# Tuning a minibinder against a sesame pentatricopeptide repeat protein

The starting design was a 91-residue minibinder that laid two helices across a helical face of a pentatricopeptide repeat-containing protein from Sesamum.

Target: MINQGLRPDVVTYNNLISGLCKMQRIQEAYNLFEKLESEGVRPDTITYNILIGYYCKAGLFEQAYALLDRGVASGLTPNTVTWHILVTNLLKRVTRRVEYRSDLN

Starting design: ESGIIVKFILIFIIIQLFDRAMDLARKANLENDPEVKELREIMEEVKKFLDQPESEKIEGLRGISIDELEELAEAAVEAILKYEKIEKEQQ

Structure prediction before any mutation:
């Protein structure tokens, strides 16, 4: 019976999601994100940027793309931080694939 | 829809990488190399694609996969590393 009279706001959820991601508990972070709207809290650009960034860092790019699609479908406009996250991580993905092939020679 | 946004980001990355590859090729005196000429033609096709109206660009992007764009970006990175090494050997 925790917080029966209190409902976390988006800032609280973003902090919790970020904390779970930093502890490498990204599935729990995603599950919390899924419950966010059912508890009357709308995800914002920060919510999506946190998850997209950590999904990319974990190599889960297809899931990161799906999160971006979900955000845009719900009215999210990607901001400069969203673009920097995607450009940085996509460039790293491409560079690592080239380096990996080089190492196998 | 989100796939389109990712594809535009990849094209932005591809152009930046190819511009760097072409600059390195010029510094390495490889402008007449057949491989460099082929890469330049690819870059020119990408730039021509971007000159189209937005609706035609979006329609054209539906016909290319994210994997294909990533492979093209990888080719540009490989060219950068190759030409950078050749340029250093000439100095």
């Amino acid at each position: 019976m925790i917080n029966q009279g209190l409902r976390p706001d988006v800032v609280t959820y973003n902090n919790l999601i970020s904390g779970l991601c930093k502890m490498q508990r990204i599935q729990e972070a995603y599950n919390l994100f899924e419950k966010l709207e059912s508890e009357g809290v709308r995800p914002d650009t920060i919510t999506y940027n946190i998850l997209i960034g950590y999904y990319c860092k974990a190599g889960l790019f297809e899931q990161a793309y799906a999160l971006l699609d979900r955000g845009v479908a719900s009215g999210l406009t990607p901001n400069t931080v969203t673009w920097h996250i995607l450009v940085t991580n996509l460039l790293k993905r491409v560079t690592r694939r080239v380096e990996y092939r080089s190492d196998l020679n | 829809e989100s796939g389109i946004i990712v594809k535009f980001i990849l094209i932005f990355i591809i152009i930046q990488l190819f511009d760097r590859a072409m600059d390195l090729a010029r510094k390495a005196n490889l402008e007449n190399d057949p491989e460099v000429k082929e890469l330049r033609e690819i870059m020119e096709e990408v730039k021509k694609f971007l000159d189209q109206p937005e609706s035609e660009k979006i329609e054209g992007l539906r016909g290319i996969s994210i994997d294909e764009l990533e492979e093209l970006a990888e080719a540009a990175v490989e060219a950068i590393l190759k030409y950078e090494k050749i340029e250093k050997e000439q100095q």

All structures and binding outcomes here were computer predictions, not measurements.

On binder helix 1, I5, V6, I9, L10, I13 and L17 covered a hydrophobic patch formed by target Y65, L68, W83, L86, V87, L90 and L91. Just ahead of that helix, binder S2 hydrogen-bonded to target D69. On binder helix 4, A73 and V77 rested on target V94 and V98, while binder E70, E74 and E78 paired with a row of target arginines, R93, R97 and R101.

Each step mutated the current lead, meaning the best binder design up to that point.

## Step 1: G3H, V6M and I9L

Binder G3, in the opening loop, had no stable partner. In helix 1, V6 touched target Y65, and I9 touched target W83, L86 and V87. Compared with the starting design, the variant's predicted binding was judged far worse.

It could not be placed reliably on the target, so no contacts showed which mutation was responsible. The starting design stayed.

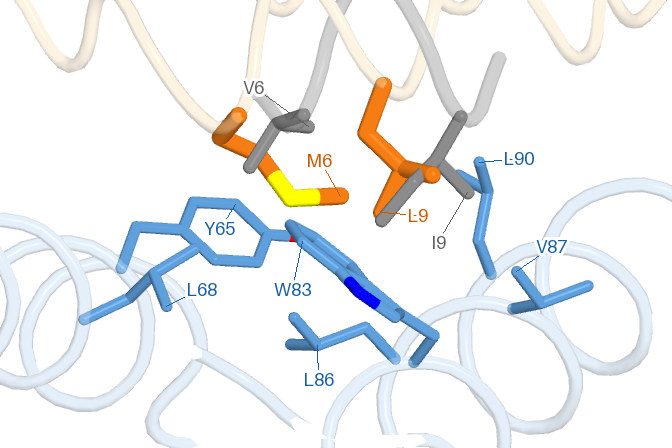
Binder I9L and V6M near target Y65, W83, L86 and L90, with old side chains gray, new ones orange and target residues blue. These views use one predicted model apiece and draw its polar contacts as dashes; some don't hold up in repeat predictions, and the text doesn't count them.

## Step 2: G3H and I9L

The same mutations were made at the unengaged G3 and at I9, over target W83, L86 and V87, this time leaving binder V6 alone. Predicted affinity increased, and the variant became the current lead.

H3 lay against target Y65 and hydrogen-bonded to target D69, which glycine had no side chain to do. L9 traded target W83 for L90, and binder I13 also reached that leucine, although binder E70 lost a hydrogen bond to target Y65. Either mutation could have supplied the gain. The comparison did single out V6M as the problem in step 1.

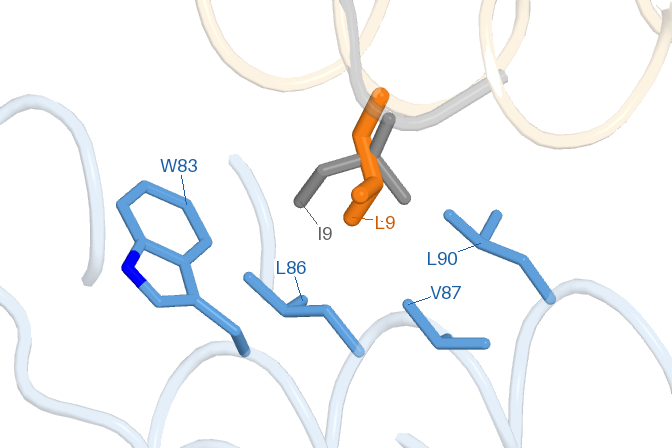
Binder I9L beside target W83, L86, V87 and L90.

## Step 3: E71D

Binder E71, on helix 4, had no lasting contact with the target at this stage. With E71D introduced, computed affinity fell, and the mutation was dropped.

D71 only grazed target R97, which explained little. Aspartate has a shorter reach and suits helices less well than glutamate, and either could have mattered.

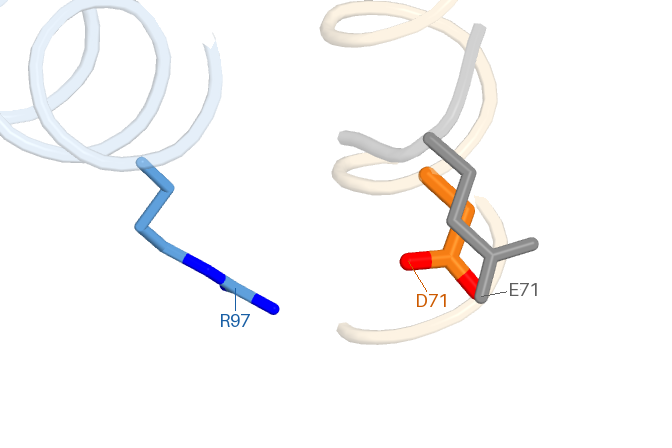
Binder E71D beside target R97.

## Step 4: I5L and L10K

In the current lead's helix 1, I5 sat against target L68, V72 and W83, and L10 against target L90. Introducing both mutations gave far looser modelled binding, so neither was kept.

No dependable binding arrangement emerged. Putting a charged lysine against a hydrophobic patch was a plausible cause, but the altered branching at position 5 could also have contributed.

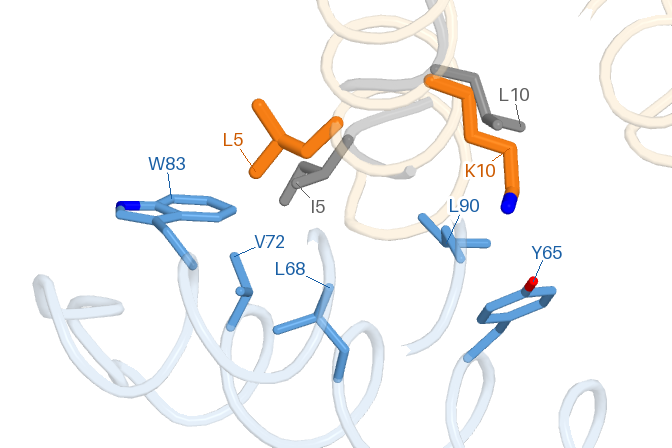
Binder I5L and L10K, overlaid on the earlier pose, near target L68, V72, W83 and L90.

## Step 5: L81R

Binder L81, on helix 4, just brushed target V98. For L81R, the model expected binding to fall, and leucine stayed.

R81 did form a salt bridge with target E99. An exposed ion pair often earns little because water competes for both partners, and the added positive charge may have been unwelcome near the target's arginines.

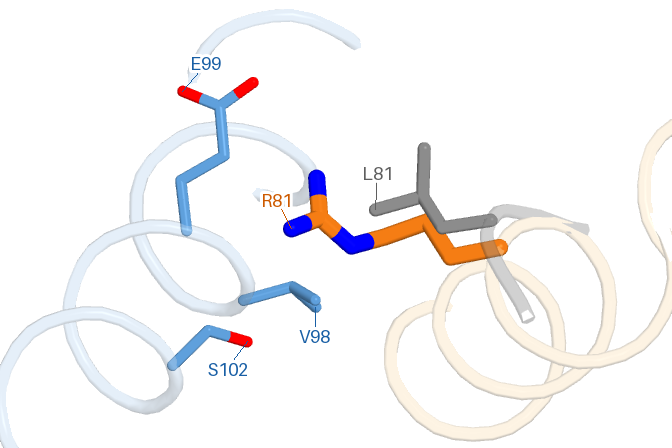
Binder L81R with target V98, E99 and S102.

## Step 6: E1F

Binder E1, at the tip of the opening loop, made only glancing contact with target D69. Against the current lead, the variant's predicted binding came out worse, and it was set aside.

F1 found no steady partner, so it was probably left exposed. The contacts offered no clearer explanation.

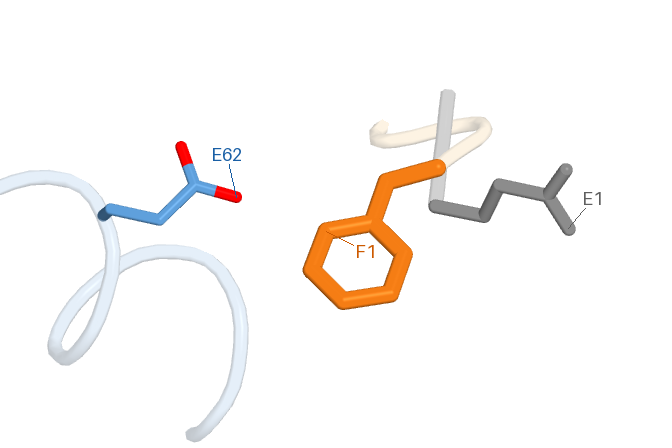
Binder E1F near target E62.

## Step 7: A73G, E74R and E78M

On helix 4, A73 touched target V94. E74 lay across target V94, R97 and V98 and formed salt bridges with target R97 and R101, while E78 met target V98 and R101. Predicted affinity decreased sharply relative to the current lead, which was retained.

The model found no convincing placement. Removing two acids and adding an arginine likely created repulsion, and glycine may have loosened the helix, but these effects could not be separated.

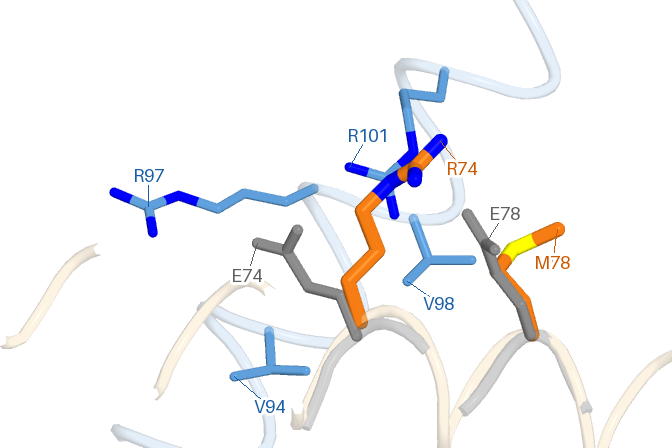
Binder E74R and E78M, overlaid on the earlier pose, with target V94, R97, V98 and R101.

## Step 8: E74H

Here binder E74 changed alone, at its site among target V94, R97, V98 and R101. With histidine introduced, computed affinity fell steeply, and the mutation was discarded.

H74 still touched target R97 and V98 and hydrogen-bonded to target R101, but the salt bridges and the contact with target V94 were gone. The ring apparently gave up the charge pairing without a good enough fit to compensate.

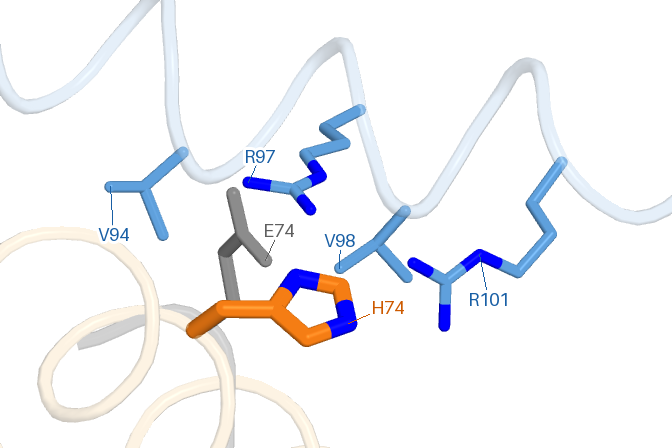
Binder E74H among target V94, R97, V98 and R101.

## Step 9: D67P

Binder D67, early in helix 4, had no consistent target contact. Introducing proline left predicted binding about steady, and the current lead was unchanged.

P67 made no stable contact either. Proline is often tolerated near the start of a helix, which may be why it cost so little.

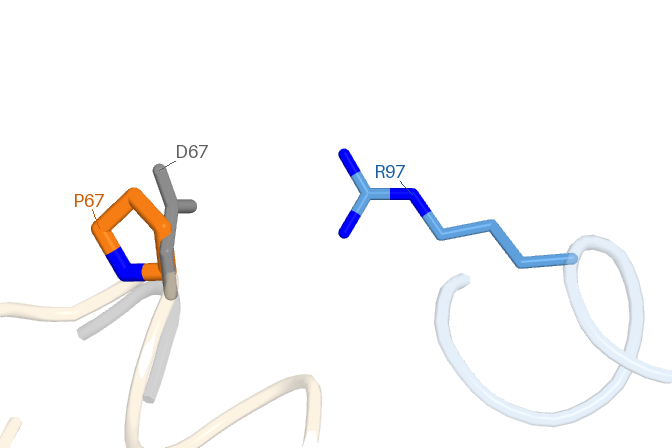
Binder D67P near target R97.

## Step 10: E70W

Binder E70, on helix 4, leaned on target R93 and formed salt bridges with target R93 and R97. For E70W, the model expected binding to fall a long way, so glutamate stayed.

The variant had no trustworthy bound structure. Tryptophan removed the charge and added considerable bulk, probably a poor match for a site between two arginines.

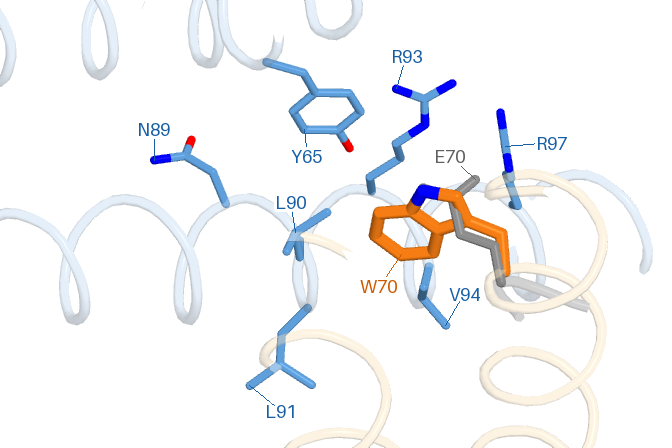
Binder E70W, overlaid on the earlier pose, near target Y65, L90, R93 and R97.

## Step 11: I13V and L17M

Further along helix 1, I13 touched target V87, L90 and L91, and L17 touched target L91. The variant's predicted binding was judged far worse than the current lead's, and both mutations were dropped.

M17 still reached target L91, but V13 held only target V87. Binder L9 also lost target L90, and binder E70 no longer packed against target R93. Shortening residue 13 may have loosened the surrounding interface, though L17M could have shared the blame.

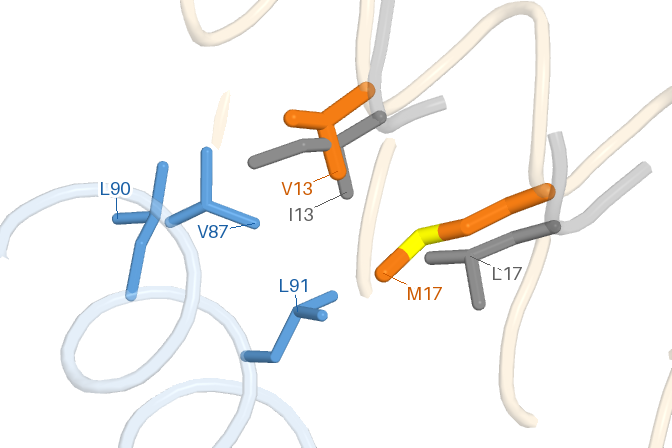
Binder I13V and L17M with target V87, L90 and L91.

## Step 12: E74V

Binder E74 still rested on target V94, R97 and V98, with salt bridges to target R97 and R101. With valine there, predicted affinity increased, and E74V joined G3H and I9L in the current lead.

V74 packed against all four of those target residues. Elsewhere, binder D67 gained a salt bridge with target R97 and binder V6 reached target L90, while binder L17 lost target L91. Two valines and the aliphatic stems of two arginines make a fairly greasy site, which compact valine probably fitted better than histidine had. D67 may also have replaced some of the lost charge pairing.

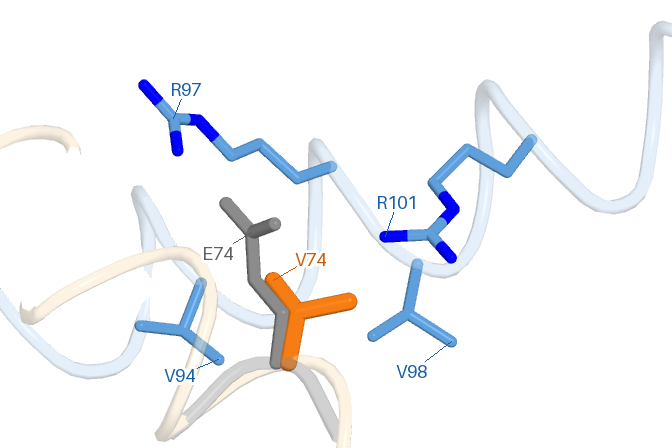
Binder E74V among target V94, R97, V98 and R101.

## Step 13: V6M

Binder V6 now sat against target Y65 and L90. With V6M introduced alone, modelled affinity fell heavily, and the mutation was rejected.

M6 touched the same two residues, while binder E70 lost its packing against target R93. That hardly explained so large a drop, but the result agreed with step 1. A long, flexible side chain may have fitted here less well than a compact, branched one.

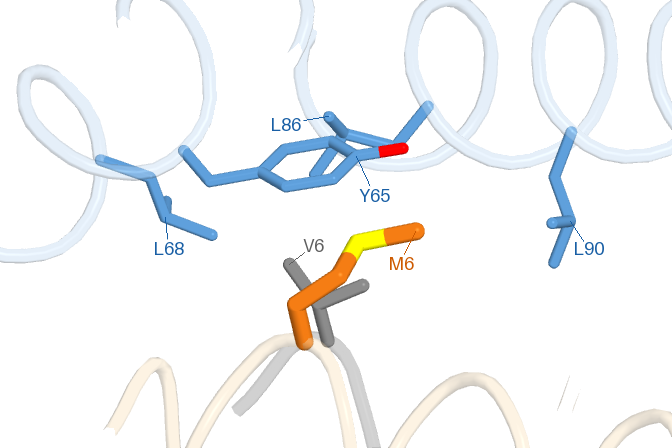
Binder V6M with target Y65, L68, L86 and L90.

## Step 14: E1H, I5V and A73D

Binder E1 lay near the like-charged target E62, binder I5 covered target L68, V72 and W83, and binder A73 touched target V94. Together, the mutations gave much looser predicted binding, and none was carried forward.

The complex could not be modelled with confidence. Any relief of repulsion at position 1 was perhaps outweighed by thinner packing at position 5 or by an aspartate pressed against the target's valine.

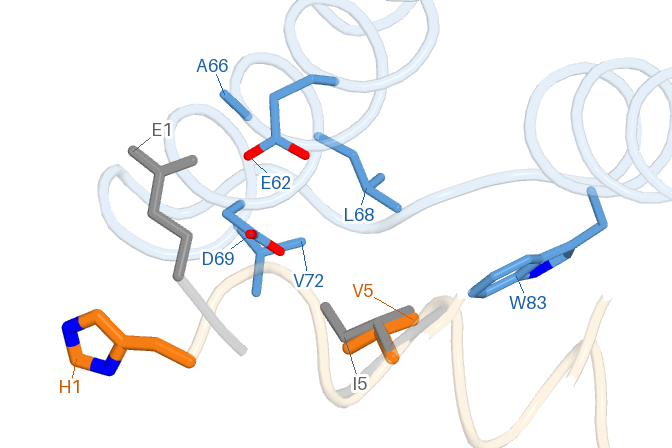
Binder I5V and E1H, overlaid on the earlier pose, near target E62, L68, V72 and W83.

## Step 15: V6W and I13M

On helix 1, V6 contacted target Y65 and L90, and I13 contacted target V87 and L90. For this pair, the model expected binding to fall drastically, so the current lead stood.

No reliable pose was available to inspect. Tryptophan may have been too large for position 6, although the effect of I13M alone was unknown.

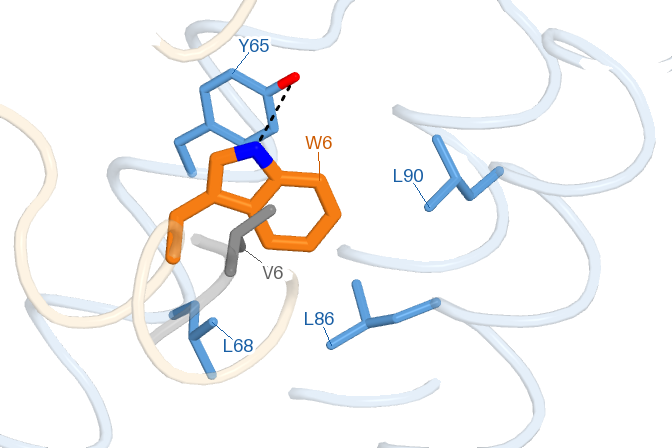
Binder V6W with target Y65, L68, L86 and L90.

## Step 16: I5P, V6M and I13M

Binder I5, V6 and I13 together spanned target Y65, L68, V72, W83, V87 and L90. Set against the current lead, the variant's computed binding was far worse, and it was discarded.

Its position on the target was uncertain. V6M had already been damaging alone, and proline may have added to that by removing packing or distorting helix 1.

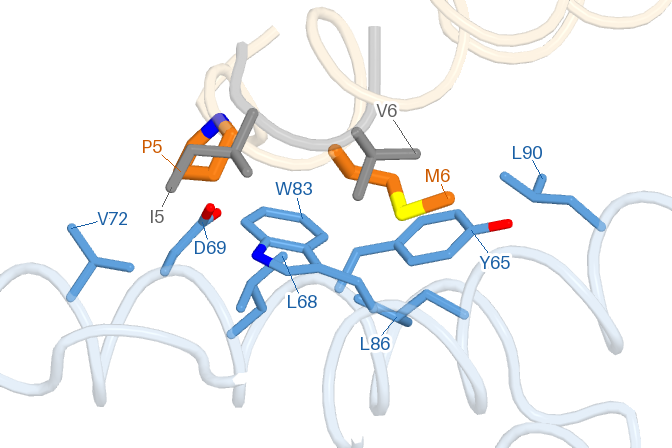
Binder I5P and V6M near target Y65, L68, V72, W83 and L90.

## Step 17: E70R

This mutation reversed the charge of binder E70, the salt-bridge partner of target R93 and R97. Predicted affinity decreased greatly, and glutamate was kept.

No credible complex formed in the model, plausibly because the new arginine faced two others. Together with E70W, this suggested that the site favored an acid.

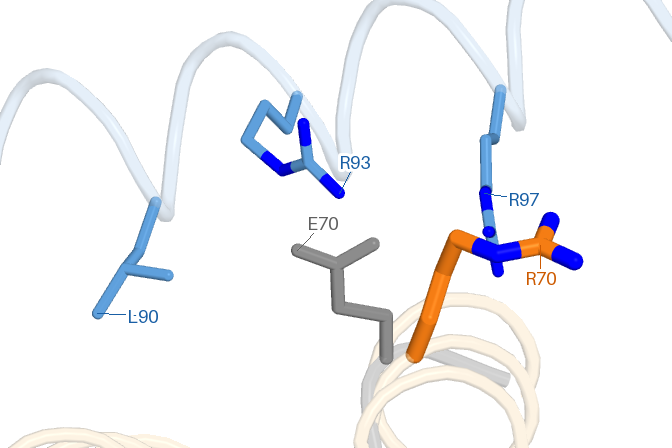
Binder E70R, overlaid on the earlier pose, with target L90, R93 and R97.

## Step 18: V6I, E87Y and Q90M

Binder V6 touched target Y65 and L90, whereas binder E87 and Q90, late in helix 4, had no regular target partners. With all three mutations introduced, predicted affinity rose, and the variant became the current lead.

I6 kept valine's contacts and added target L68 and L86, and binder E70 gained packing against target R97. Binder Y87 and M90 remained unengaged. Isoleucine retains valine's beta branch and adds one carbon, so fuller packing was the likeliest explanation, though V6I was never tried alone.

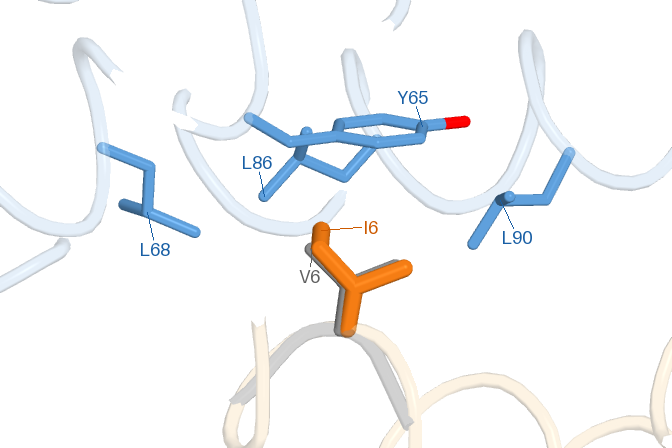
Binder V6I with target Y65, L68, L86 and L90.

## The final design and what this target wants

The step 18 design was the best overall, with far better predicted binding than the start. It carried G3H, V6I, I9L, E74V, E87Y and Q90M.

Final design: ESHIIIKFLLIFIIIQLFDRAMDLARKANLENDPEVKELREIMEEVKKFLDQPESEKIEGLRGISIDELEELAVAAVEAILKYEKIYKEMQ

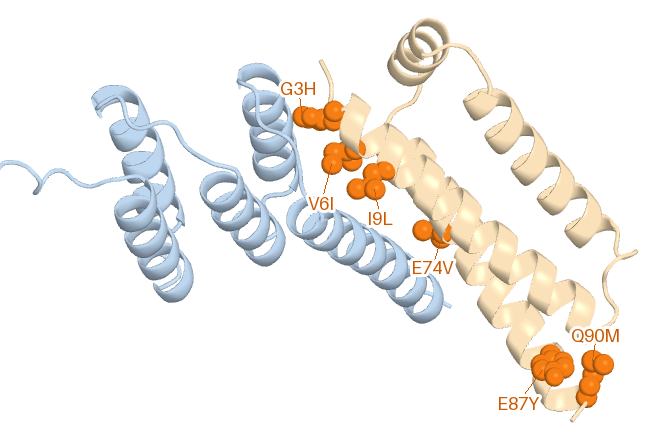
The whole final complex, with the target pale blue, the binder pale orange and side chains that differ from the start as orange spheres.

On helix 1, the predictions favored branched aliphatic side chains closely matched to the hydrophobic patch. Binder I5 covered target L68, V72 and W83, while binder I6, L9, L10 and I13 surrounded target L90. Position 6 accepted valine or isoleucine but fared badly with methionine. Variants that shortened residue 5 or 13, or put lysine, tryptophan or proline on this face, also lost ground, though always with other mutations present. At the patch's edge, binder H3 offered a polar ring that lay on target Y65 and hydrogen-bonded to target E62 and D69.

On helix 4, the predictions favored small hydrophobic residues bordered by acids. Binder A73, V74 and V77 covered target V94 and V98, while binder D67, E70, E71 and E78 ended up paired with the target's arginines. These acids were unequal in value: E70 tolerated neither replacement tried, D67 was replaceable before it gained a partner, and the original acid at position 74 was bettered by valine. The changes to avoid on this helix, as modelled, were added positive charge, aromatic rings at positions 70 and 74, and a shorter acid at position 71.